Student: A lysine on this target, the putative DNA-invertase from lambdoid prophage Rac, from Clostridium, sits among two aromatic rings and two glutamates of an antibody Fv.

Target: MIYGYMRISTKKEKQTTDRQKITLETYAKGNKFKFDKIVEERVSGAVIAEKREVYSDLKAKTLRKNDILIITDLDRLGRDADDIISELKELKSRGIRVIALDIPYMNKWQKLMDSSLYNMIIDIVITLKAHMAQQEREKMVERIN

Starting Fv: VH: QVQLQESGAEVMKPGASVKISCKATGYTFADHWMEWVKQRPGHGLEWIGEIRLNLGKIYYNEKFKGKATFTADTSSNTAYMQLSSLTSEDSAVYYCARFAYYLDYWGQGTTLTVSS VL: DIELTQSPATLSVTPGDSVSLSCRASQSVEDGLHWYQQKSHESPRLLIKYVDQLESGIPSRFSGSGSGTDFTLSINSVETEDFGMYFCQQQYGRKATFGGGTKLEIK

Predicted structure:
């Protein structure tokens, strides 16, 4: 089963909603599949993933092993790098594939269908995200000091 | 229609324990975060913690760890908060509230008075 | 922990006056700030969500503004039913925190 998730800002940016939907549907058309469902949630990006009711319900009640979750940007998955990393690890441990269209190698449909290659790609993304988040925290500490 | 009905006012002695209930109607409370909030007279609102039963998640404000304990009963659609080792500082009004990215429905409040 | 500082603590006004209540966060909460009204002997009521979005059933004389760390609740032409406590609340993190409140009272 293939699902799309759109997190839409609570700010009045109606064009953003259309762009995410167009991007997801264009990706599906280009790769000759159809979404089984696309869900949307209007919520502030400051809310952690666990407190996003639509996403949490999709994750708990709908997503199953071997399902695919597609998002336009990796930052739709959580509030910050640590939140996103936690979500990626959980979904990976459940055998759910995440495709983020803004991340190189996380947007190549045929490559991501190979389980071995997918697991390597997702592990690389998690490692890089963790390193980048650590660097930002160290820079913030240096500026405060 | 969504409604949160709390248990009635309580008068307790220091050192006792009390259990406050919050019965939800109009929705399945276990599918949503339930927030617990303390208000002392003339003071602001203080977040105690939250529970989402179907995710198996409970979080407490550090200030209330060891003081408050959240439980729930899905068959009665009711959340519970137990306060232990009561002191005069625990005298307050206690609210349950539903999280929907903000707190959209509140219980009527449970007044707890701790006196000798 | 994020702290919310509301000012003034008390605001004494005559019905018909226009007022502004301030809420300042110790760090950015983006647009995750909400306002509640609490009248005497009642539970809090959601007034404004996400800085500036009026909750259904709230009169249009209420408005909110701000971003990041600095937020304002405005009441245009205060009515007698508006007296009471006003709280801001942030939901940026897991821990919901509330401001200390502003008491709006009749002069």

Which lysine is it?

Tutor: Target Lys51, numbering each chain sequentially rather than by an antibody scheme. Heavy-chain Trp33 and Phe99 lie against it, while heavy-chain Glu35 and Glu50 pair with its charge. Acidic target Glu50 and Glu53 flank it. Every structure and binding effect here is computed, not measured.

Student: With the starting Fv as the template, what does heavy-chain Trp33→Asp + Phe99→Arg do?

Tutor: Predicted affinity falls. Both rings around target Lys51 disappear, and no reliable pose emerges. Charged replacements may cover the lysine's hydrocarbon stem poorly.

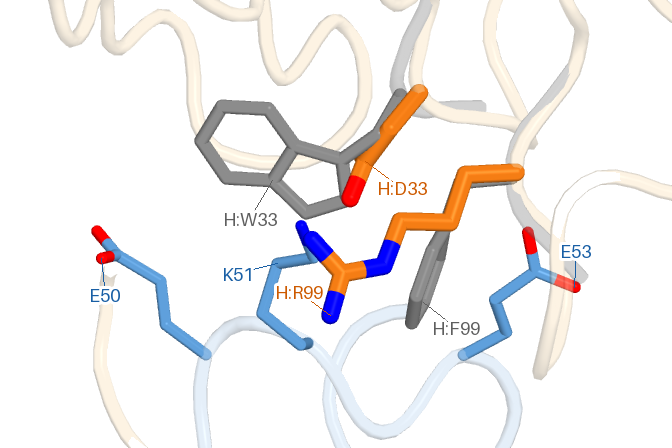
Heavy-chain Trp33→Asp + Phe99→Arg overlaid on the template's pose, with old side chains gray, new ones orange, and target Glu50, Lys51 and Glu53 blue. These views use one predicted model apiece and draw its polar contacts as dashes; the text goes by what most predictions agree on, which may be fewer bonds.

Student: And light-chain Tyr50→Ser + Arg94→Glu?

Tutor: It underperforms in silico. In the template, the tyrosine rests on target Thr10 and Ser44, while the arginine touches target Ile48 and pairs with Glu50. The mutant's placement is uncertain, but reversing the charge could repel that glutamate.

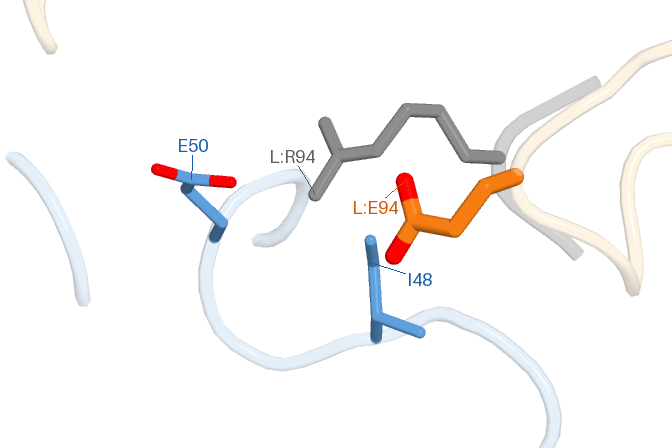
Light-chain Arg94→Glu overlaid on the template's pose, near target Ile48 and Glu50.

Student: What about light-chain Gln53→His + Gln91→Leu?

Tutor: Predicted affinity decreases. Light-chain Gln53 hydrogen-bonds to the target Thr10 backbone, whereas Gln91 only grazes the target. Without a dependable mutant pose, the cause stays open.

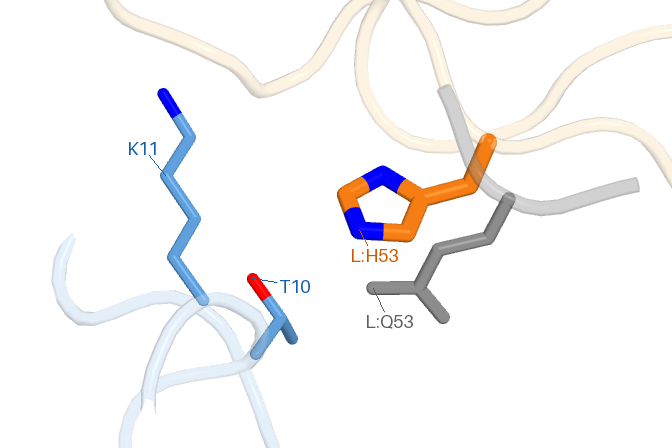
Light-chain Gln53→His beside target Thr10 and Lys11.

Student: How does light-chain Arg94→Lys fare?

Tutor: This mutant underperforms in silico and cannot be placed reliably. Lysine keeps the charge in CDR-L3, so arginine's reach or broad guanidinium group may matter against target Ile48 and Glu50.

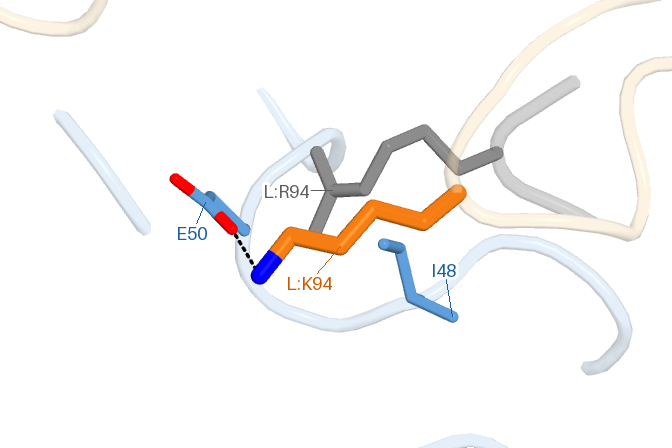
Light-chain Arg94→Lys with target Ile48 and Glu50.

Student: And light-chain Arg94→Asn?

Tutor: Predicted affinity falls. The pose is unresolved, though a short, neutral asparagine cannot reproduce the salt bridge to target Glu50.

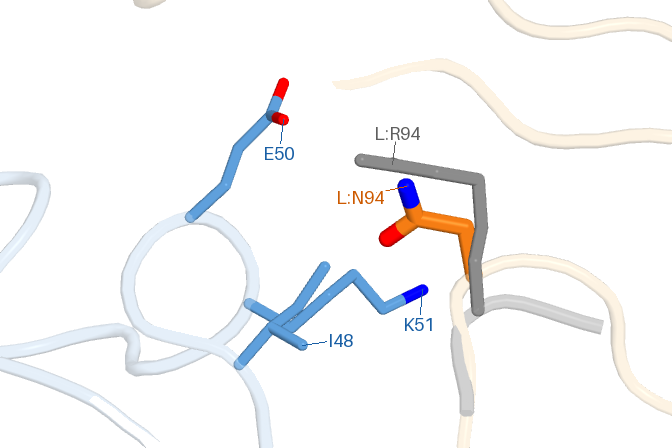
Light-chain Arg94→Asn near target Ile48, Glu50 and Lys51.

Student: What does heavy-chain Phe99→Tyr do in CDR-H3?

Tutor: Predicted affinity rises sharply, making this the template. The residue still lies against target Lys51, but now also hydrogen-bonds to its backbone and touches target Glu53. The added hydroxyl probably explains the gain, despite heavy-chain Lys57 losing its packing against target Glu50.

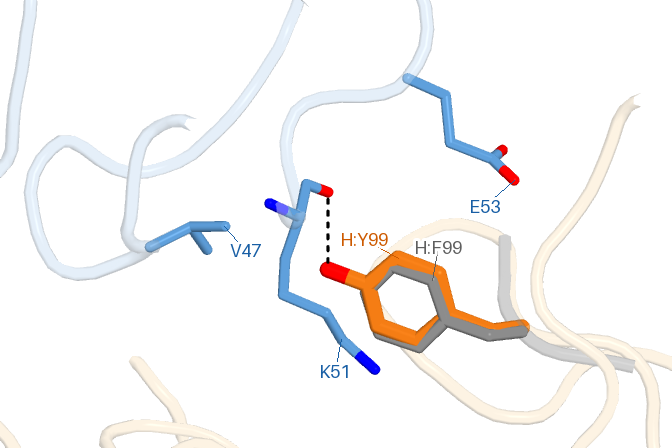
Heavy-chain Phe99→Tyr among target Val47, Lys51 and Glu53.

Student: How about heavy-chain His32→Lys + Arg52→Ala?

Tutor: Predicted affinity holds about level, so the template stays. Position 32 trades a hydrogen bond to target Glu53 for a salt bridge, while alanine gives up the bridge to target Asp57. Heavy-chain Lys57 also loses its bridge. Gains and losses may cancel.

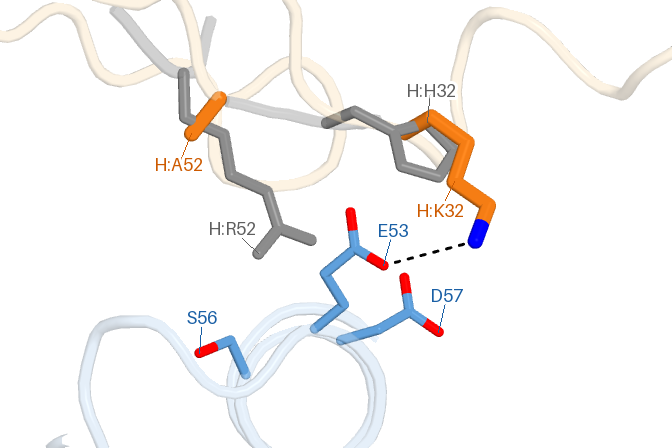
Heavy-chain His32→Lys + Arg52→Ala with target Glu53, Ser56 and Asp57.

Student: And light-chain Tyr50→Ala + Arg94→Met?

Tutor: The pair underperforms in silico. Alanine loses the contacts with target Thr10 and Ser44. Methionine still touches target Ile48 but cannot form the salt bridge to Glu50. Either loss could be responsible.

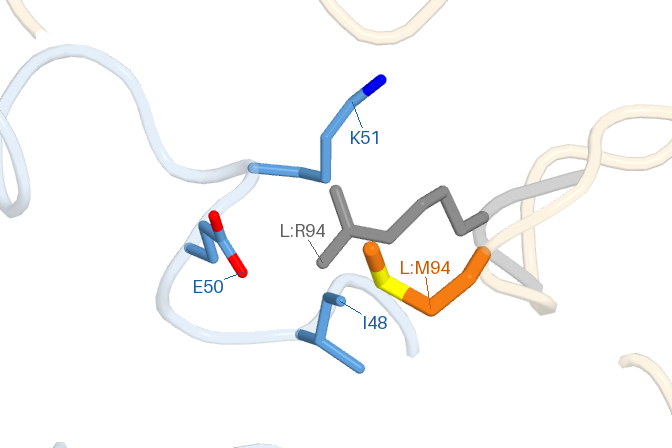
Light-chain Arg94→Met beside target Ile48, Glu50 and Lys51.

Student: What happens with heavy-chain Asp31→Trp + Tyr101→His?

Tutor: Predicted affinity falls steeply. Tryptophan lies against target Ala60 and Lys61 but sacrifices the salt bridge to that lysine. Histidine keeps the hydrogen bond to target Glu41 yet loses contact with target Arg52. The new packing apparently cannot compensate, though the two effects are not separable.

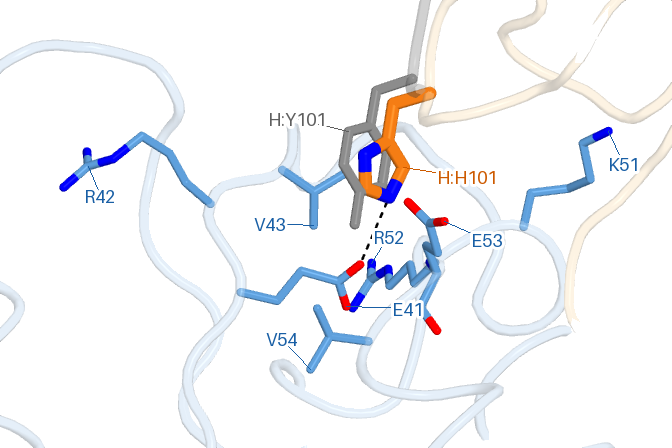
Heavy-chain Tyr101→His amid target residues including Glu41, Val43, Arg52 and Glu53.

Student: And heavy-chain Lys57→Gly in CDR-H2?

Tutor: Predicted affinity decreases. The salt bridge to target Glu50 vanishes, as does the hydrogen bond from heavy-chain Trp33 to that residue's backbone. Glycine may also loosen the loop.

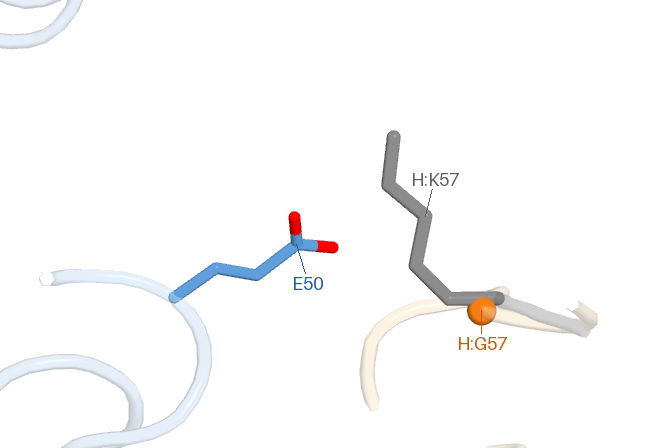
Heavy-chain Lys57→Gly next to target Glu50.

Student: What about heavy-chain Tyr99→Leu + Ala100→His?

Tutor: It outperforms in silico and becomes the template. Leucine stays against target Lys51 without the backbone hydrogen bond, and heavy-chain Glu35 loses its bridge there. Histidine, however, packs against and hydrogen-bonds to target Glu53, which alanine hardly reaches, and heavy-chain Asn54 and Leu55 now meet target Ala60. Together these gains seem to outweigh the losses.

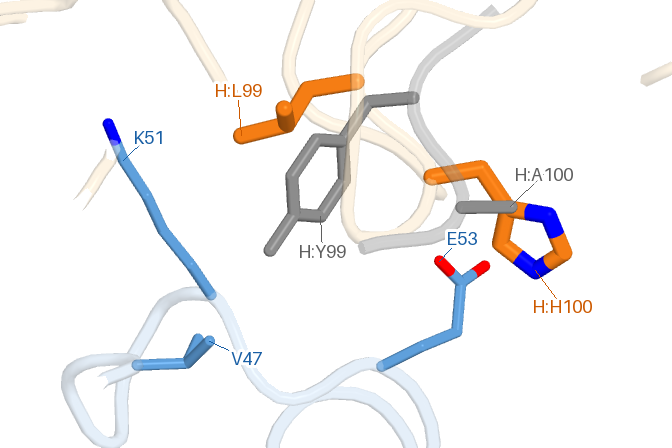
Heavy-chain Tyr99→Leu + Ala100→His with target Val47, Lys51 and Glu53.

Student: How does light-chain Gln53→Tyr + Arg94→Tyr fare?

Tutor: Predicted affinity decreases greatly, and no trustworthy pose results. Light-chain Gln53 only brushes the target in this template, so losing the arginine's bridge to target Glu50 is a plausible cause, although either ring might fit badly.

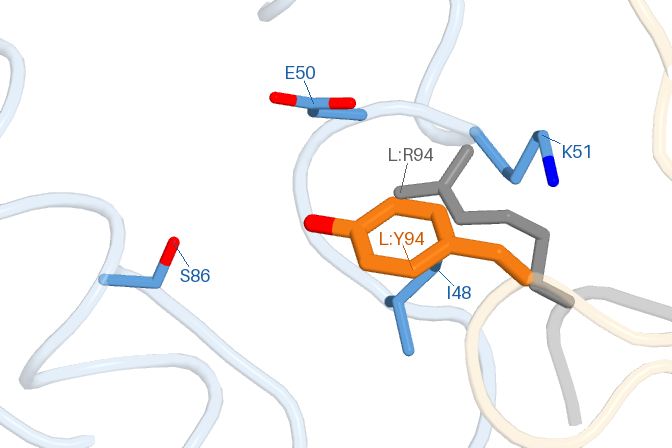
Light-chain Arg94→Tyr near target Ile48, Glu50, Lys51 and Ser86.

Student: And heavy-chain His32→Lys + Leu99→Phe?

Tutor: Predicted affinity increases, and both changes enter the template. In CDR-H1, lysine replaces a hydrogen bond to target Glu53 with a salt bridge. Phenylalanine covers target Lys51, which regains its bridge to heavy-chain Glu35, while the target Ala60 contacts go. Better charge pairing is a reasonable explanation, but this mutant isolates neither change.

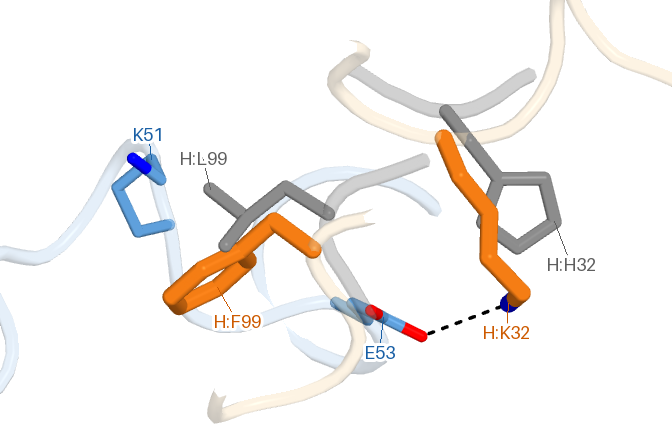
Heavy-chain His32→Lys + Leu99→Phe beside target Lys51 and Glu53.

Student: What does heavy-chain Phe29→Ile + His100→Ala do?

Tutor: Predicted affinity barely moves, and the template stands. Neither residue at position 29 engages the target. Alanine surrenders the hydrogen bond and packing with target Glu53, perhaps offset by renewed heavy-chain contacts with target Ala60.

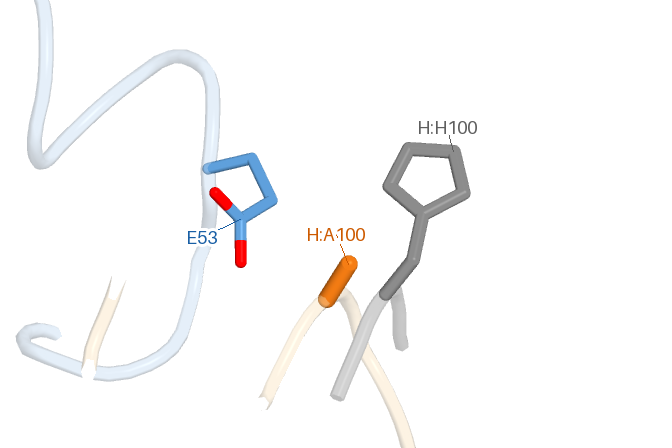
Heavy-chain His100→Ala next to target Glu53.

Student: And light-chain Gln91→Met?

Tutor: It underperforms in silico by a wide margin. Glutamine only skims target Ala46 and Val47, and methionine makes no lasting contact. Some packing shifts elsewhere, but the contacts do not explain so large a drop.

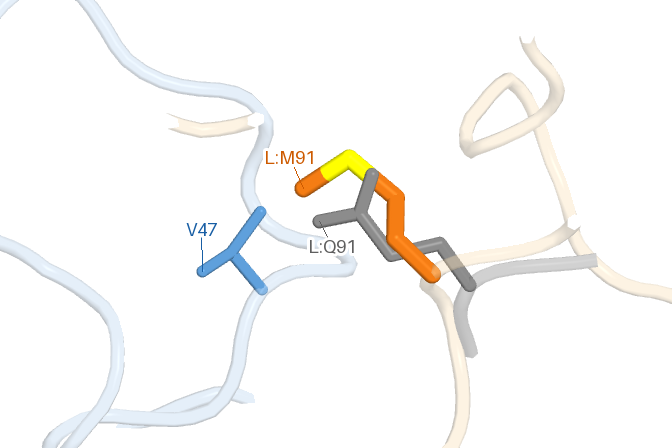
Light-chain Gln91→Met near target Val47.

Student: What about heavy-chain Phe29→Ile alone?

Tutor: Predicted affinity is essentially unchanged, and the template is kept. Neither side chain holds a target contact. This suggests that heavy-chain His100→Ala is also roughly neutral in the earlier pair.

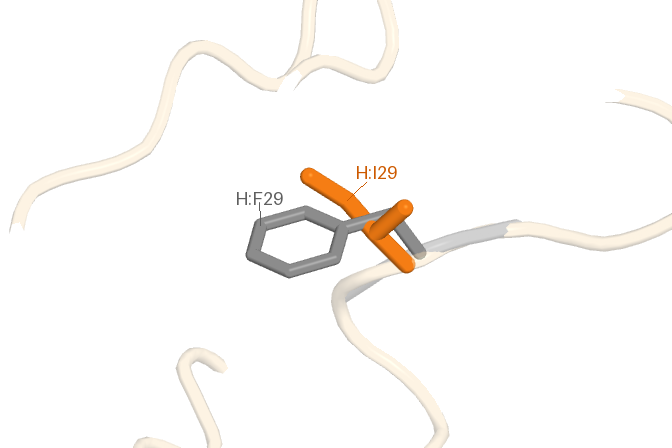
Heavy-chain Phe29→Ile, with no target residue close enough to draw.

Student: Which design comes out best overall?

Tutor: The current template, carrying heavy-chain His32→Lys + Ala100→His, with position 99 back at phenylalanine. It far outperforms the starting Fv in silico, although confidence in its modelled interface is only moderate.

Final Fv: VH: QVQLQESGAEVMKPGASVKISCKATGYTFADKWMEWVKQRPGHGLEWIGEIRLNLGKIYYNEKFKGKATFTADTSSNTAYMQLSSLTSEDSAVYYCARFHYYLDYWGQGTTLTVSS VL: DIELTQSPATLSVTPGDSVSLSCRASQSVEDGLHWYQQKSHESPRLLIKYVDQLESGIPSRFSGSGSGTDFTLSINSVETEDFGMYFCQQQYGRKATFGGGTKLEIK

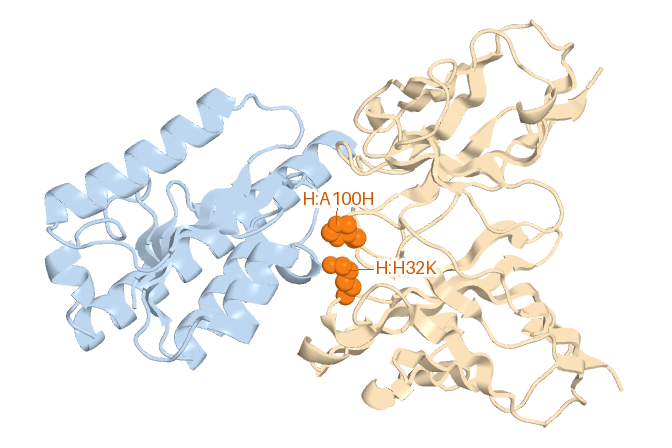
The final complex, with the target pale blue, the Fv pale orange, and heavy-chain Lys32 and His100 as orange spheres.

Student: So what does this target want from a binder?

Tutor: The predictions favor nonpolar cover for target Lys51, surrounded by matched charges. Heavy-chain Trp33 and position 99 supply the cover, with heavy-chain Glu35 and Glu50 meeting the charge. At 99, tyrosine is far ahead of phenylalanine in their only direct comparison, but it is untested in the final design.

Target Glu50 is best served by light-chain Arg94 and heavy-chain Lys57. Heavy-chain Asp31, Lys32 and Arg52 pair with target Lys61, Glu53 and Asp57, respectively. Because heavy-chain His100 seems dispensable, Lys32 is probably the more important of the two final changes. Heavy-chain Tyr101 and light-chain Tyr50 and Tyr92 add aromatic packing.

The predictions argue against replacing light-chain Arg94, even with lysine, trimming heavy-chain Lys57 to glycine, or exchanging both rings around target Lys51 for charged residues. They also favor keeping light-chain Gln91, however little of the target it touches.